# Substitutions in an antibody Fv modelled against a Campylobacterales hydrogenase maturation protease

The surface covered by the antibody Fv comprised two helical stretches of a Campylobacterales hydrogenase maturation protease, their neighbouring loops and one strand residue. It mixed glutamates and histidines with aliphatic side chains.

Target sequence: MRVIIGYGNELRGEDAFGVDTIKKLQKLCLKNTKLISMHQLTPEIVLELLEADEIIFIDACYNEKNHYALACSLTEQNTSNLSHHISPKTIIHMLKSLYANEPKFFIYSMMSKNFDEIEDIKRYNECVDSVAEKLAPKVDKAIFG

Starting Fv: VH: QVQLQESGPGLVKPSETLSLTCTVSGFSVRDDYWHWVRQAPGKGLEWLGVIGLSGYTHYNTPFTSRLTISVDTSKNQFSLKLSSVTAADTAVYYCARSENSVIDHWGQGTLVTVSS VL: EIVLTQSPDFQSVTPKEKVTITCRASQSVHNYLHWYQQKPDQSPKLLIKHATTLESGIPSRFSGSGSGTDFTLTINSLEAEDAATYYCQQSLLLPNTFGQGTKLEIK

Predicted starting complex, target first:
């Protein structure tokens, strides 16, 4: 089963990207896919991921230079211990250490410089649509015999 | 406003199963994470387990063979069963709700005494 | 399993004084450390969430600080109603765990 998690603060402009992408995906007939929207990642989410073979994280990242750039991380990233929020890396480590589960994972991020409003709705929606389109073919290929 | 109320027998015989129910009002039991915590007389708080949004559970290590937490969405309730009880299981049992990884609501607690 | 060690176990204090309670985690819990107050024969009550955030309705004389492994609950001007047992709790890893508790009494 594939789990797609979109997270961010819906009240902070373009930080809604992960949640808005989940809303787009919910309108599609996705097979073998569980969709989760949340304000921020929390440790308890691991209980919802125990059956996942693949986990997709979708968020927005602050970046002044590359507004509306889309990034996909295919590997685990080290984060500072100064972070107040749980990262996708921490969630994946908890699944491995607590449940011996090592799903494949990817992080899709939209680069944003505006967490107060959606600065260009057309470009923002193009980013949402781009991620949703990329993820739809993967769901259609998920076959269990 | 979320309100939680434990119910069940206050007296359980040794070797039998302790069974408690938490009735949730003000929220759907499907929306959050639901915990059981206990406190032996004069002792500290002991976390027992949690049930998540999909019905999956995690139990504290000493209880993995004896504890079952389940949800009844039609009654908006979640339950605890602890098998093969001894006097060491005498405690006040609390049901609790967590949101964003924080237990923010507790039931009033119910004392369960394990005695012949 | 993450072990939380509180200090002190017990403290007898005079009203209006500043009280400090510590909680040390056996490994980093980032900011997933919460403080609870429990008065005799009552349920625990959330005071501080995520190490430093005061829960709504809790008096401002309570504050929390720390991150990682070392955390502090402070009561800046103790009132008689603050006589209670205080627990820290971590929610980073399952199983969640509580500290052993700190009992405050009023002289």
């Amino acid at each position: 089963m594939r789990v797609i998690i979109g997270y961010g603060n819906e009240l902070r402009g373009e930080d809604a990207f992960g949640v808005d992408t989940i809303k787009k995906l919910q309108k599609l007939c996705l097979k073998n896919t569980k969709l989760i929207s949340m304000h921020q990642l929390t440790p308890e989410i691991v209980l919802e991921l125990l059956e996942a073979d693949e986990i997709i994280f979708i968020d927005a990242c602050y970046n002044e230079k590359n507004h509306y750039a889309l990034a996909c991380s295919l590997t685990e990233q080290n984060t500072s211990n100064l972070s107040h929020h749980i990262s996708p890396k921490t969630i994946i480590h908890m699944l491995k250490s607590l449940y011996a589960n090592e799903p494949k994972f990817f992080i899709y991020s939209m680069m944003s410089k505006n967490f107060d409003e959606i600065e260009d709705i057309k470009r923002y929606n193009e980013c949402v649509d781009s991620v949703a389109e990329k993820l739809a073919p993967k769901v259609d290929k998920a076959i269990f015999g | 406003q979320v309100q939680l109320q434990e119910s069940g027998p206050g007296l359980v015989k040794p070797s039998e199963t302790l069974s408690l129910t938490c009735t949730v009002s003000g929220f759907s039991v499907r929306d959050d994470y639901w915990h059981w915590v206990r406190q032996a007389p004069g002792k500290g708080l002991e976390w027992l387990g949690v049930i998540g949004l999909s019905g999956y559970t995690h139990y504290n290590t000493p209880f993995t063979s004896r504890l079952t937490i389940s949800v009844d969405t039609s009654k908006n309730q979640f339950s605890l069963k602890l098998s093969s009880v001894t006097a060491a299981d005498t405690a006040v049992y609390y049901c609790a709700r967590s949101e964003n990884s924080v237990i923010d609501h507790w039931g009033q607690g119910t004392l369960v005494t394990v005695s012949s | 399993e993450i072990v939380l060690t509180q200090s002190p176990d017990f403290q007898s204090v005079t009203p209006k004084e500043k009280v400090t309670i510590t909680c040390r985690a056996s490994q980093s819990v980032h900011n997933y450390l919460h403080w609870y107050q429990q008065k005799p024969d009552q349920s625990p009550k959330l005071l501080i969430k995520h190490a430093t955030t005061l829960e709504s309705g809790i008096p401002s004389r309570f504050s929390g600080s720390g991150s990682g492994t070392d955390f502090t609950l402070t009561i800046n001007s103790l009132e008689a109603e603050d006589a209670a047992t205080y627990y820290c709790q971590q929610s980073l890893l399952l199983p969640n765990t509580f500290g052993q508790g700190t009992k405050l009494e009023i002289k």

All structures and effects on binding were computed with a model, and none was measured. Residues are numbered sequentially along each chain, not by an antibody scheme. Binder residues carry the prefix VH or VL, and those without a prefix belong to the target. Each variant was made from, and compared with, the best design so far, termed the incumbent.

(1) VH S54R was predicted to bind worse than the starting design, which was retained. The serine, in CDR-H2, had formed hydrogen bonds with target K34 and E48, also engaging E48 through its backbone. The arginine variant could not be placed reliably, so its contacts were unknown. A long cationic side chain may have fitted poorly at this compact polar site beside a lysine.

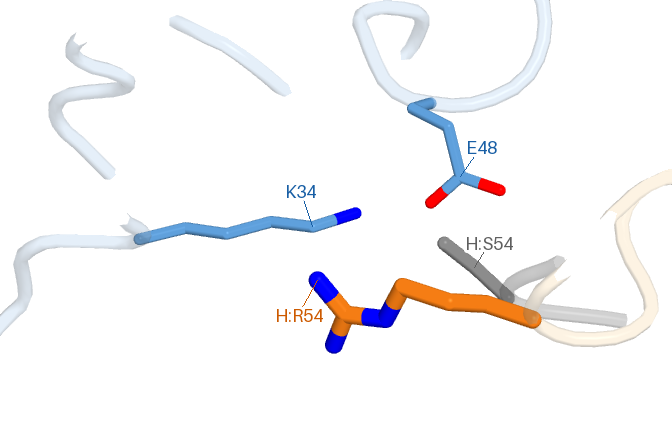
VH S54R beside target K34 and E48, with the old side chain in gray, the new one in orange and target residues in blue. The close-ups each come from a single predicted structure, whose polar contacts are dashed; the discussion ignores those that don't recur across predictions.

(2) VL Y32W was predicted to bind far better and became the incumbent. The CDR-L1 tyrosine had rested against target P43 and I86 and hydrogen-bonded to the I86 backbone. Tryptophan gave up that bond but kept both packing contacts and added T42 and H85. Elsewhere, VH S101 gained packing against P43 and E44 and a bond to the E44 backbone, while VL L92 loosened from I86. The broader ring probably covered this loop-rich surface more fully.

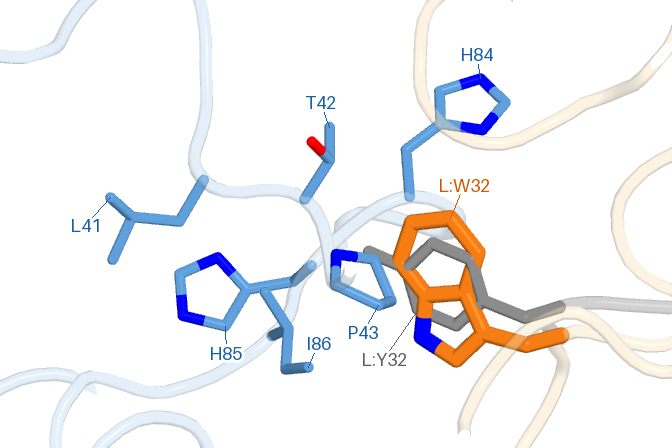
VL Y32W with target L41, T42, P43, H84, H85 and I86.

(3) With VH S101T, predicted binding was far worse, and the substitution was discarded. This CDR-H3 serine had lain against target P43 and E44, with hydrogen bonds to E44 involving the backbone on each side. No dependable binding geometry emerged for the variant. Threonine retains the hydroxyl and adds only a methyl group, which suggested little room for branching.

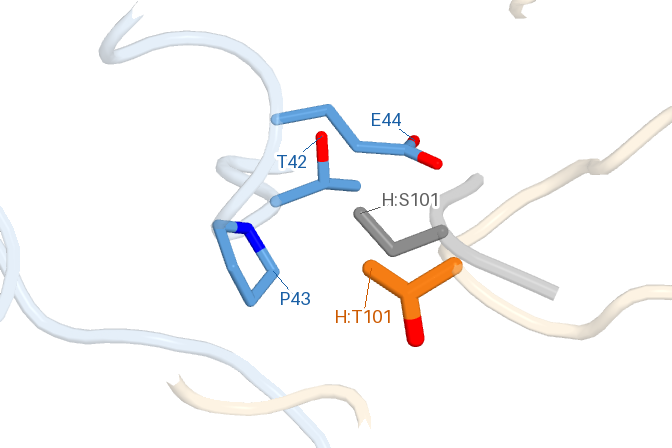
VH S101T with target T42, P43 and E44.

(4) The combination of VH Y56D, VL W32T and VL H50T was predicted to bind far worse and was not kept. It removed three rings: VH Y56 had contacted target L50 and E51, VL W32 had covered T42, P43, H85 and I86, and VL H50 had met H84. The resulting complex was too uncertain to interpret. Lost packing and a carboxylate introduced near E51 were both plausible causes, but could not be separated.

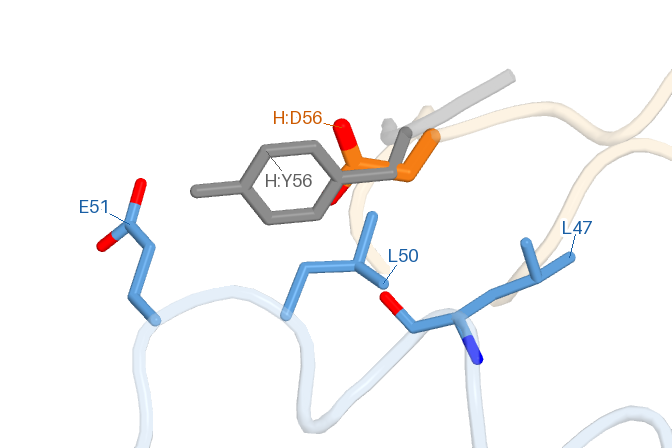
VH Y56D, one of the three substitutions, with target L47, L50 and E51.

(5) VL L94P was predicted to bind better and was carried forward alongside VL W32. Leucine at this CDR-L3 position had touched target L47, whereas proline met L98 on the other helical stretch. Trading one hydrophobic contact for another did not clearly explain the gain, although proline may also have restrained the loop in a suitable shape.

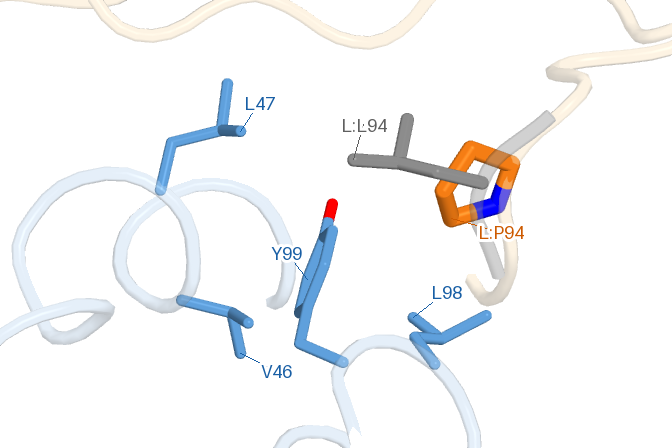
VL L94P with target V46, L47, L98 and Y99.

(6) The VH H58I variant was predicted to bind far worse, leaving the incumbent in place. The CDR-H2 histidine had both packed against and hydrogen-bonded to target Y99. Isoleucine kept the packing and reached L47, but its side chain could not form the bond. VH Y33 also lost its bond to the E44 backbone, and VL P94 its contact with L98. New contacts elsewhere with T42, L47 and H84 apparently did not compensate, suggesting that a polar partner for Y99 mattered.

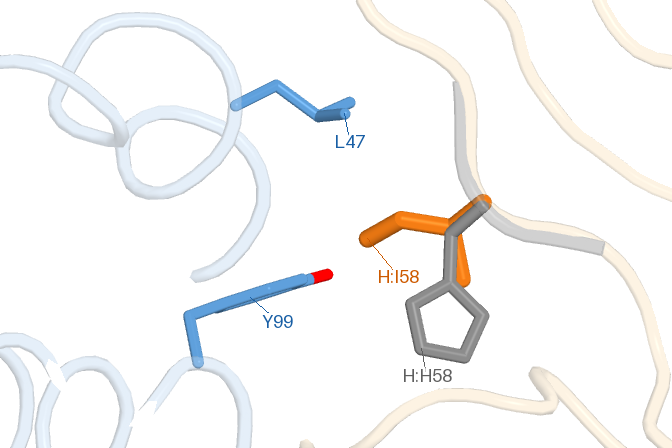
VH H58I with target L47 and Y99.

(7) VL L92F left predicted binding about the same and was not adopted. The CDR-L3 leucine had only grazed target P43, I86 and M94, while phenylalanine settled against I86 and T90. The site seemed to have space for a ring, but the extra packing brought no clear benefit.

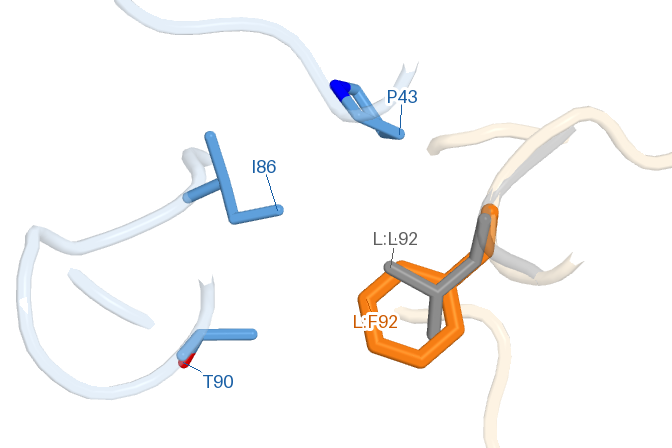
VL L92F with target P43, I86 and T90.

(8) Together, VH Y33A, VL N31H and VL W32Y gave a variant predicted to bind far worse, and none was retained. VH Y33, in CDR-H1, had packed against target E44, L47 and E48 and bonded to E48 and the E44 backbone; alanine scarcely reached E44. VL H31 lost the asparagine's bond to H84 and most of its contact there. VL Y32 kept P43 and I86 but exchanged packing against T42 for a bond to the L41 backbone. Reversing the favorable substitution of variant 2 probably contributed, though the share of each change was unresolved.

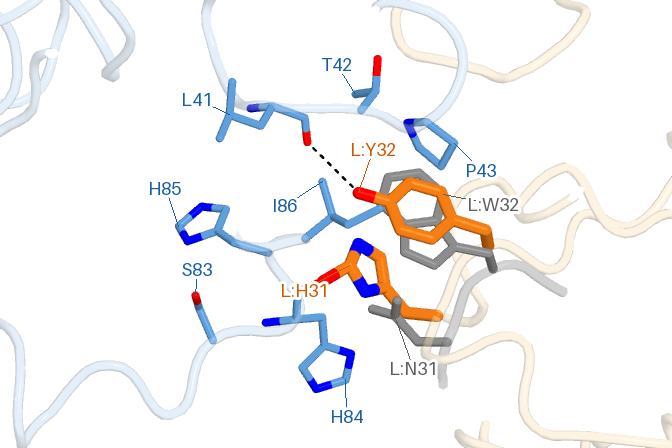
VL W32Y and VL N31H with target L41 to P43 and S83 to I86.

(9) A variant carrying VH L53N, VL L92W and VL L93I was predicted to bind far worse and was set aside. VH N53 preserved the leucine's packing and backbone bond with target E48. VL W92 engaged P43, I86, T90 and M94, while VL I93 kept L98 but lost M94. VH S101 no longer packed against P43. Crowding by the tryptophan or a cost of burying the asparagine was possible, but the contacts gave no clear reason for so large a decline.

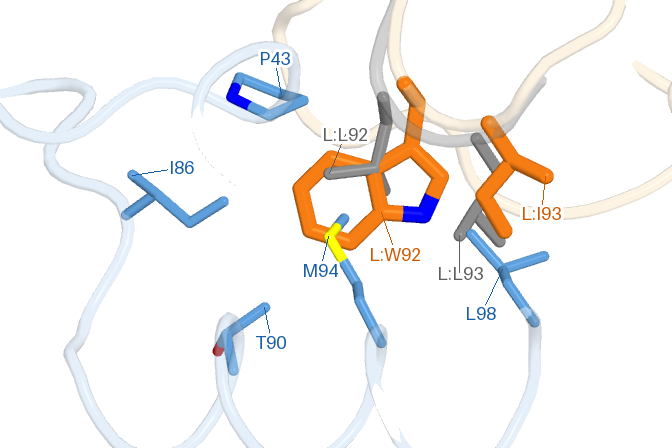
VL L92W and VL L93I with target P43, I86, T90, M94 and L98.

(10) VH V50Y was predicted to bind far worse, so valine stayed. This CDR-H2 valine had made only glancing contact with target E44 and L47, and tyrosine packed against both. However, VH H35 and VH S98 lost their hydrogen bonds to E44, and VH Y33 its packing against E48. The bulky ring probably disrupted the polar network around E44, a loss not offset by a new bond from VH S101 or by VH Y56 reaching L47.

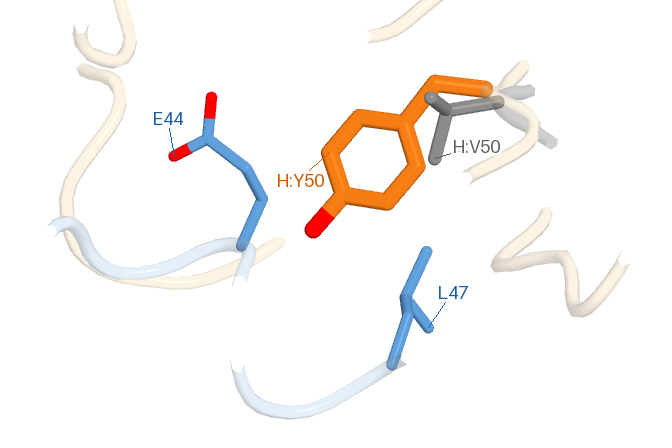
VH V50Y with target E44 and L47.

(11) Combining VH Y33T, VH N100P and VL L93I made predicted binding far worse, and the incumbent stood. VH T33 touched and bonded to target E44 but lacked the tyrosine's reach to L47 and E48. In CDR-H3, VH P100 packed against T42, which the asparagine had only brushed, and VL I93 again lost M94. As in variant 8, a small residue at VH 33 accompanied a large decline, although the proline might also have strained its loop.

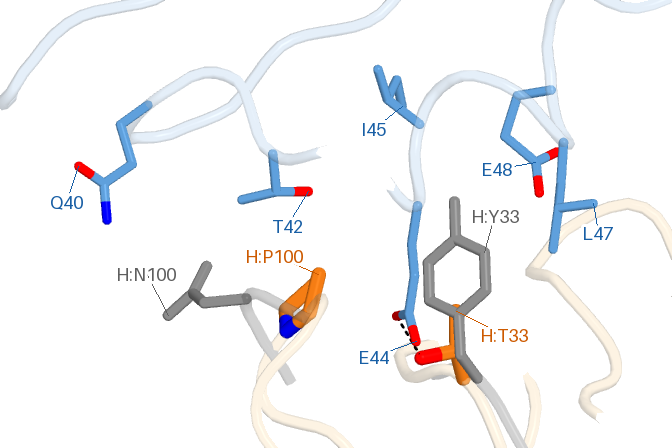
VH Y33T and VH N100P with target Q40, T42, E44, I45, L47 and E48.

(12) On its own, VL L93I was predicted to bind about as well as the incumbent, which was kept. Leucine had contacted target M94 and L98, and isoleucine contacted only L98. The M94 contact from this position therefore appeared dispensable, and this substitution alone was unlikely to account for variants 9 and 11.

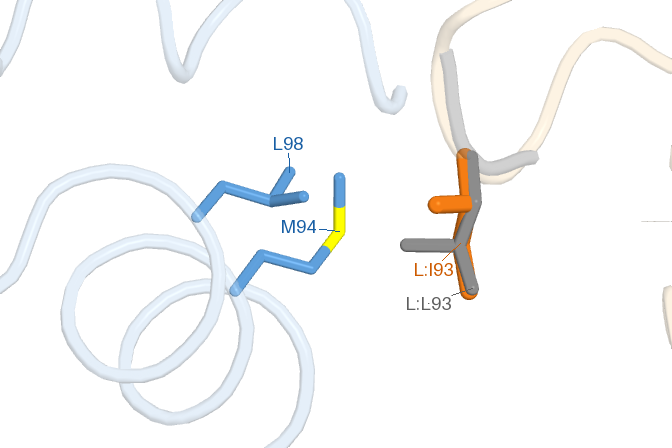
VL L93I with target M94 and L98.

(13) VH Y56G produced no appreciable change in predicted binding and was not carried forward. Tyrosine had lain against target L50 and E51 and bonded to E51, whereas glycine merely skimmed L47 and L50. VH V50 gained packing against L47. The tyrosine's contacts seemed to be of little value or readily offset, so removal of this ring was probably not enough to explain variant 4.

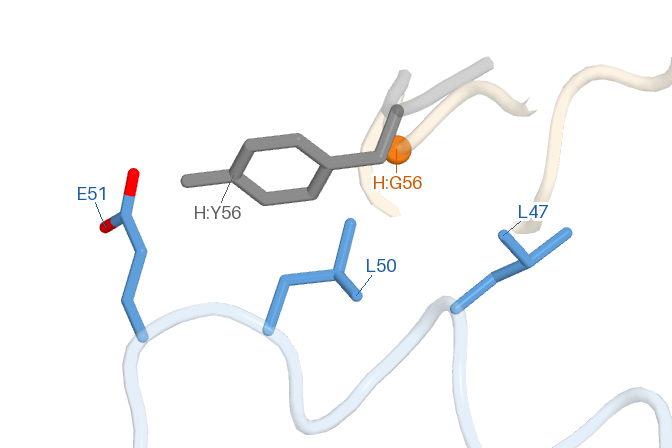
VH Y56G with target L47, L50 and E51.

(14) The VH S101K variant was predicted to bind far worse and was dropped. Serine had fitted closely against target P43 and E44, but the lysine variant yielded no trustworthy placement. Although lysine can pair with glutamate, this result and variant 3 together suggested that small size mattered more here than complementary charge.

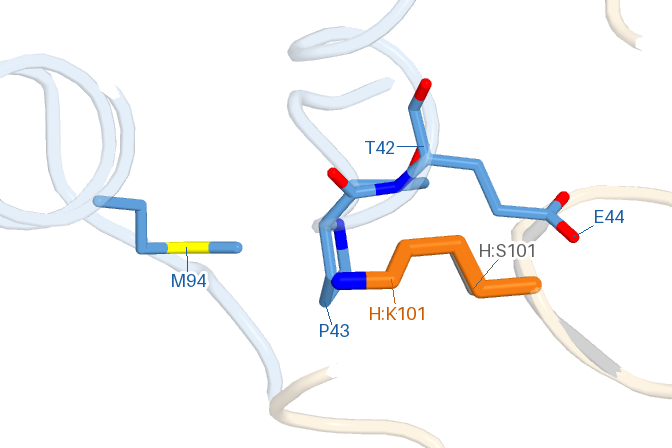
VH S101K, laid onto the earlier design's pose, with target T42, P43, E44 and M94.

(15) With VL L92Y, predicted binding was essentially unchanged, and leucine remained. Tyrosine replaced the leucine's marginal contacts with packing against target I86 and T90, just as phenylalanine had. Its hydroxyl offered no evident advantage.

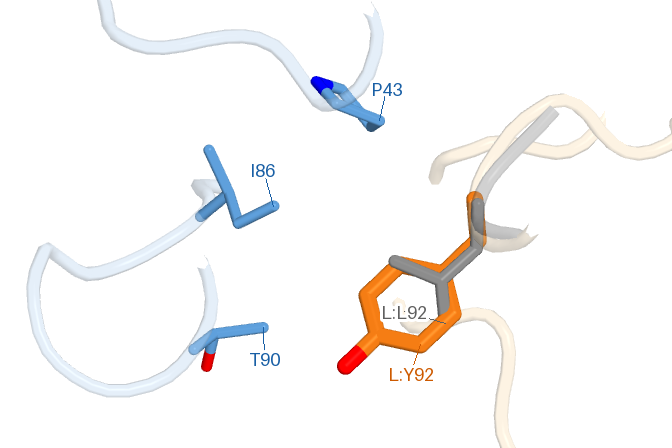
VL L92Y with target P43, I86 and T90.

(16) VH Y33H was predicted to bind comparably to the incumbent and did not replace it. Histidine lost contact with target L47 but retained packing and hydrogen bonds with E44 and E48, adding a bond to the E44 side chain. VH Y56 picked up L47 and lost its bond to E51. Unlike alanine or threonine, histidine spanned both glutamates, which may be the main requirement at this position.

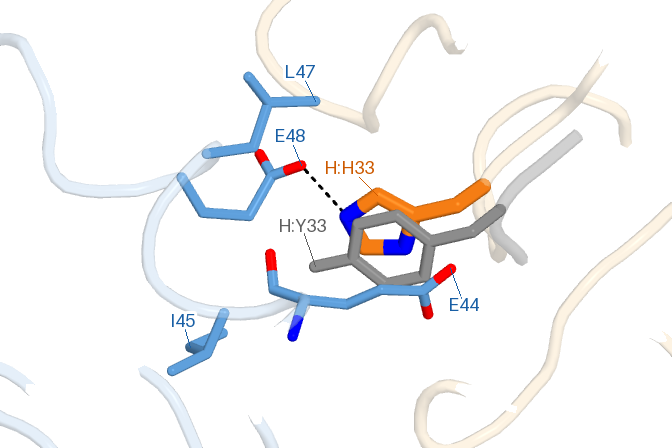
VH Y33H with target E44, I45, L47 and E48.

(17) The combination of VH W34L, VL L92F and VL P94F was predicted to bind better and became the incumbent. VL F94 kept the proline's contact with target L98 and added E44, V46 and L47, while VL F92 packed against I86, T90 and M94. Neither residue at VH 34 touched the target consistently. VH S101 lost its P43 contact and the bond from its own backbone to E44, and VL L93 lost M94. Because VL L92F alone had been neutral, wider hydrophobic coverage by VL F94 was a plausible source of the gain, but an indirect effect of VH L34 or cooperation among the three could not be excluded.

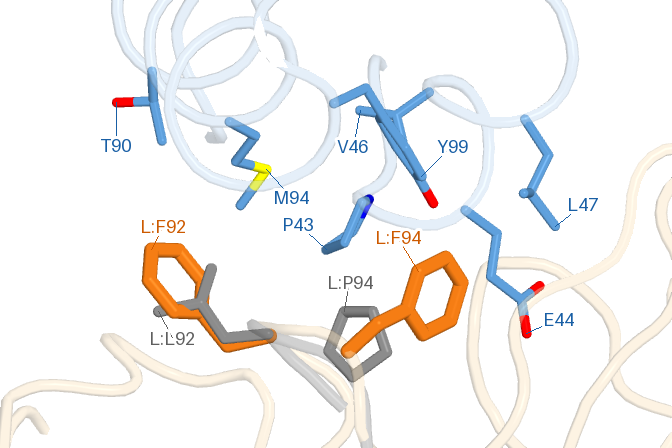
VL P94F and VL L92F with target P43, E44, V46, L47, T90, M94 and Y99.

Variant 17 was the best design overall and was predicted to bind far better than the start, with a confidently modelled interface. It differed from the starting Fv by VH W34L, VL Y32W, VL L92F and VL L94F.

Final Fv: VH: QVQLQESGPGLVKPSETLSLTCTVSGFSVRDDYLHWVRQAPGKGLEWLGVIGLSGYTHYNTPFTSRLTISVDTSKNQFSLKLSSVTAADTAVYYCARSENSVIDHWGQGTLVTVSS VL: EIVLTQSPDFQSVTPKEKVTITCRASQSVHNWLHWYQQKPDQSPKLLIKHATTLESGIPSRFSGSGSGTDFTLTINSLEAEDAATYYCQQSFLFPNTFGQGTKLEIK

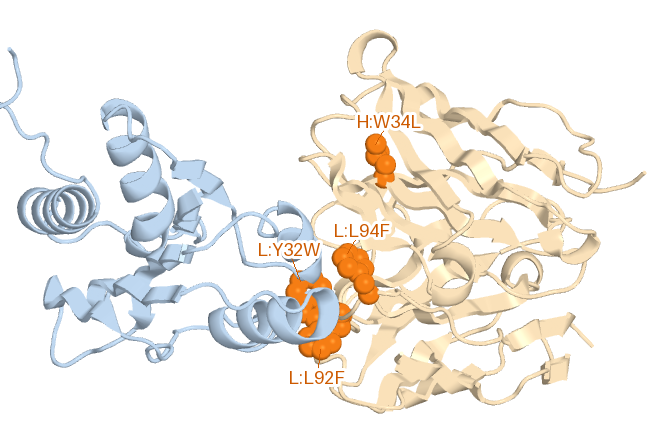
The whole final complex, with the target in pale blue, the binder in pale orange and side chains that differ from the start as orange spheres.

Overall, the predictions favored closely fitted polar contacts from VH and broad nonpolar packing from VL. On VH, they favored a hydrogen-bonding ring, tyrosine or histidine, at VH 33 across target E44 and E48, with VH H35 and VH S98 free to bond to E44. Serine was preferred at VH 54, beside K34 and E48, and at VH 101, against E44, as was histidine at VH 58 opposite Y99. On VL, the clearest gain came from tryptophan at VL 32, over T42, P43 and I86. VL 94 was best served by a nonpolar ring reaching L98, either proline or, with its accompanying substitutions, phenylalanine.

There was latitude for glycine at VH 56, phenylalanine or tyrosine at VL 92, and isoleucine at VL 93. The predictions disfavored the larger side chains tried at VH 50, VH 54 and VH 101, an aliphatic replacement at VH 58 and, on the evidence of combined variants only, small residues at VH 33. Added packing was not rewarded where it came at the expense of the hydrogen-bond networks around target E44 and Y99.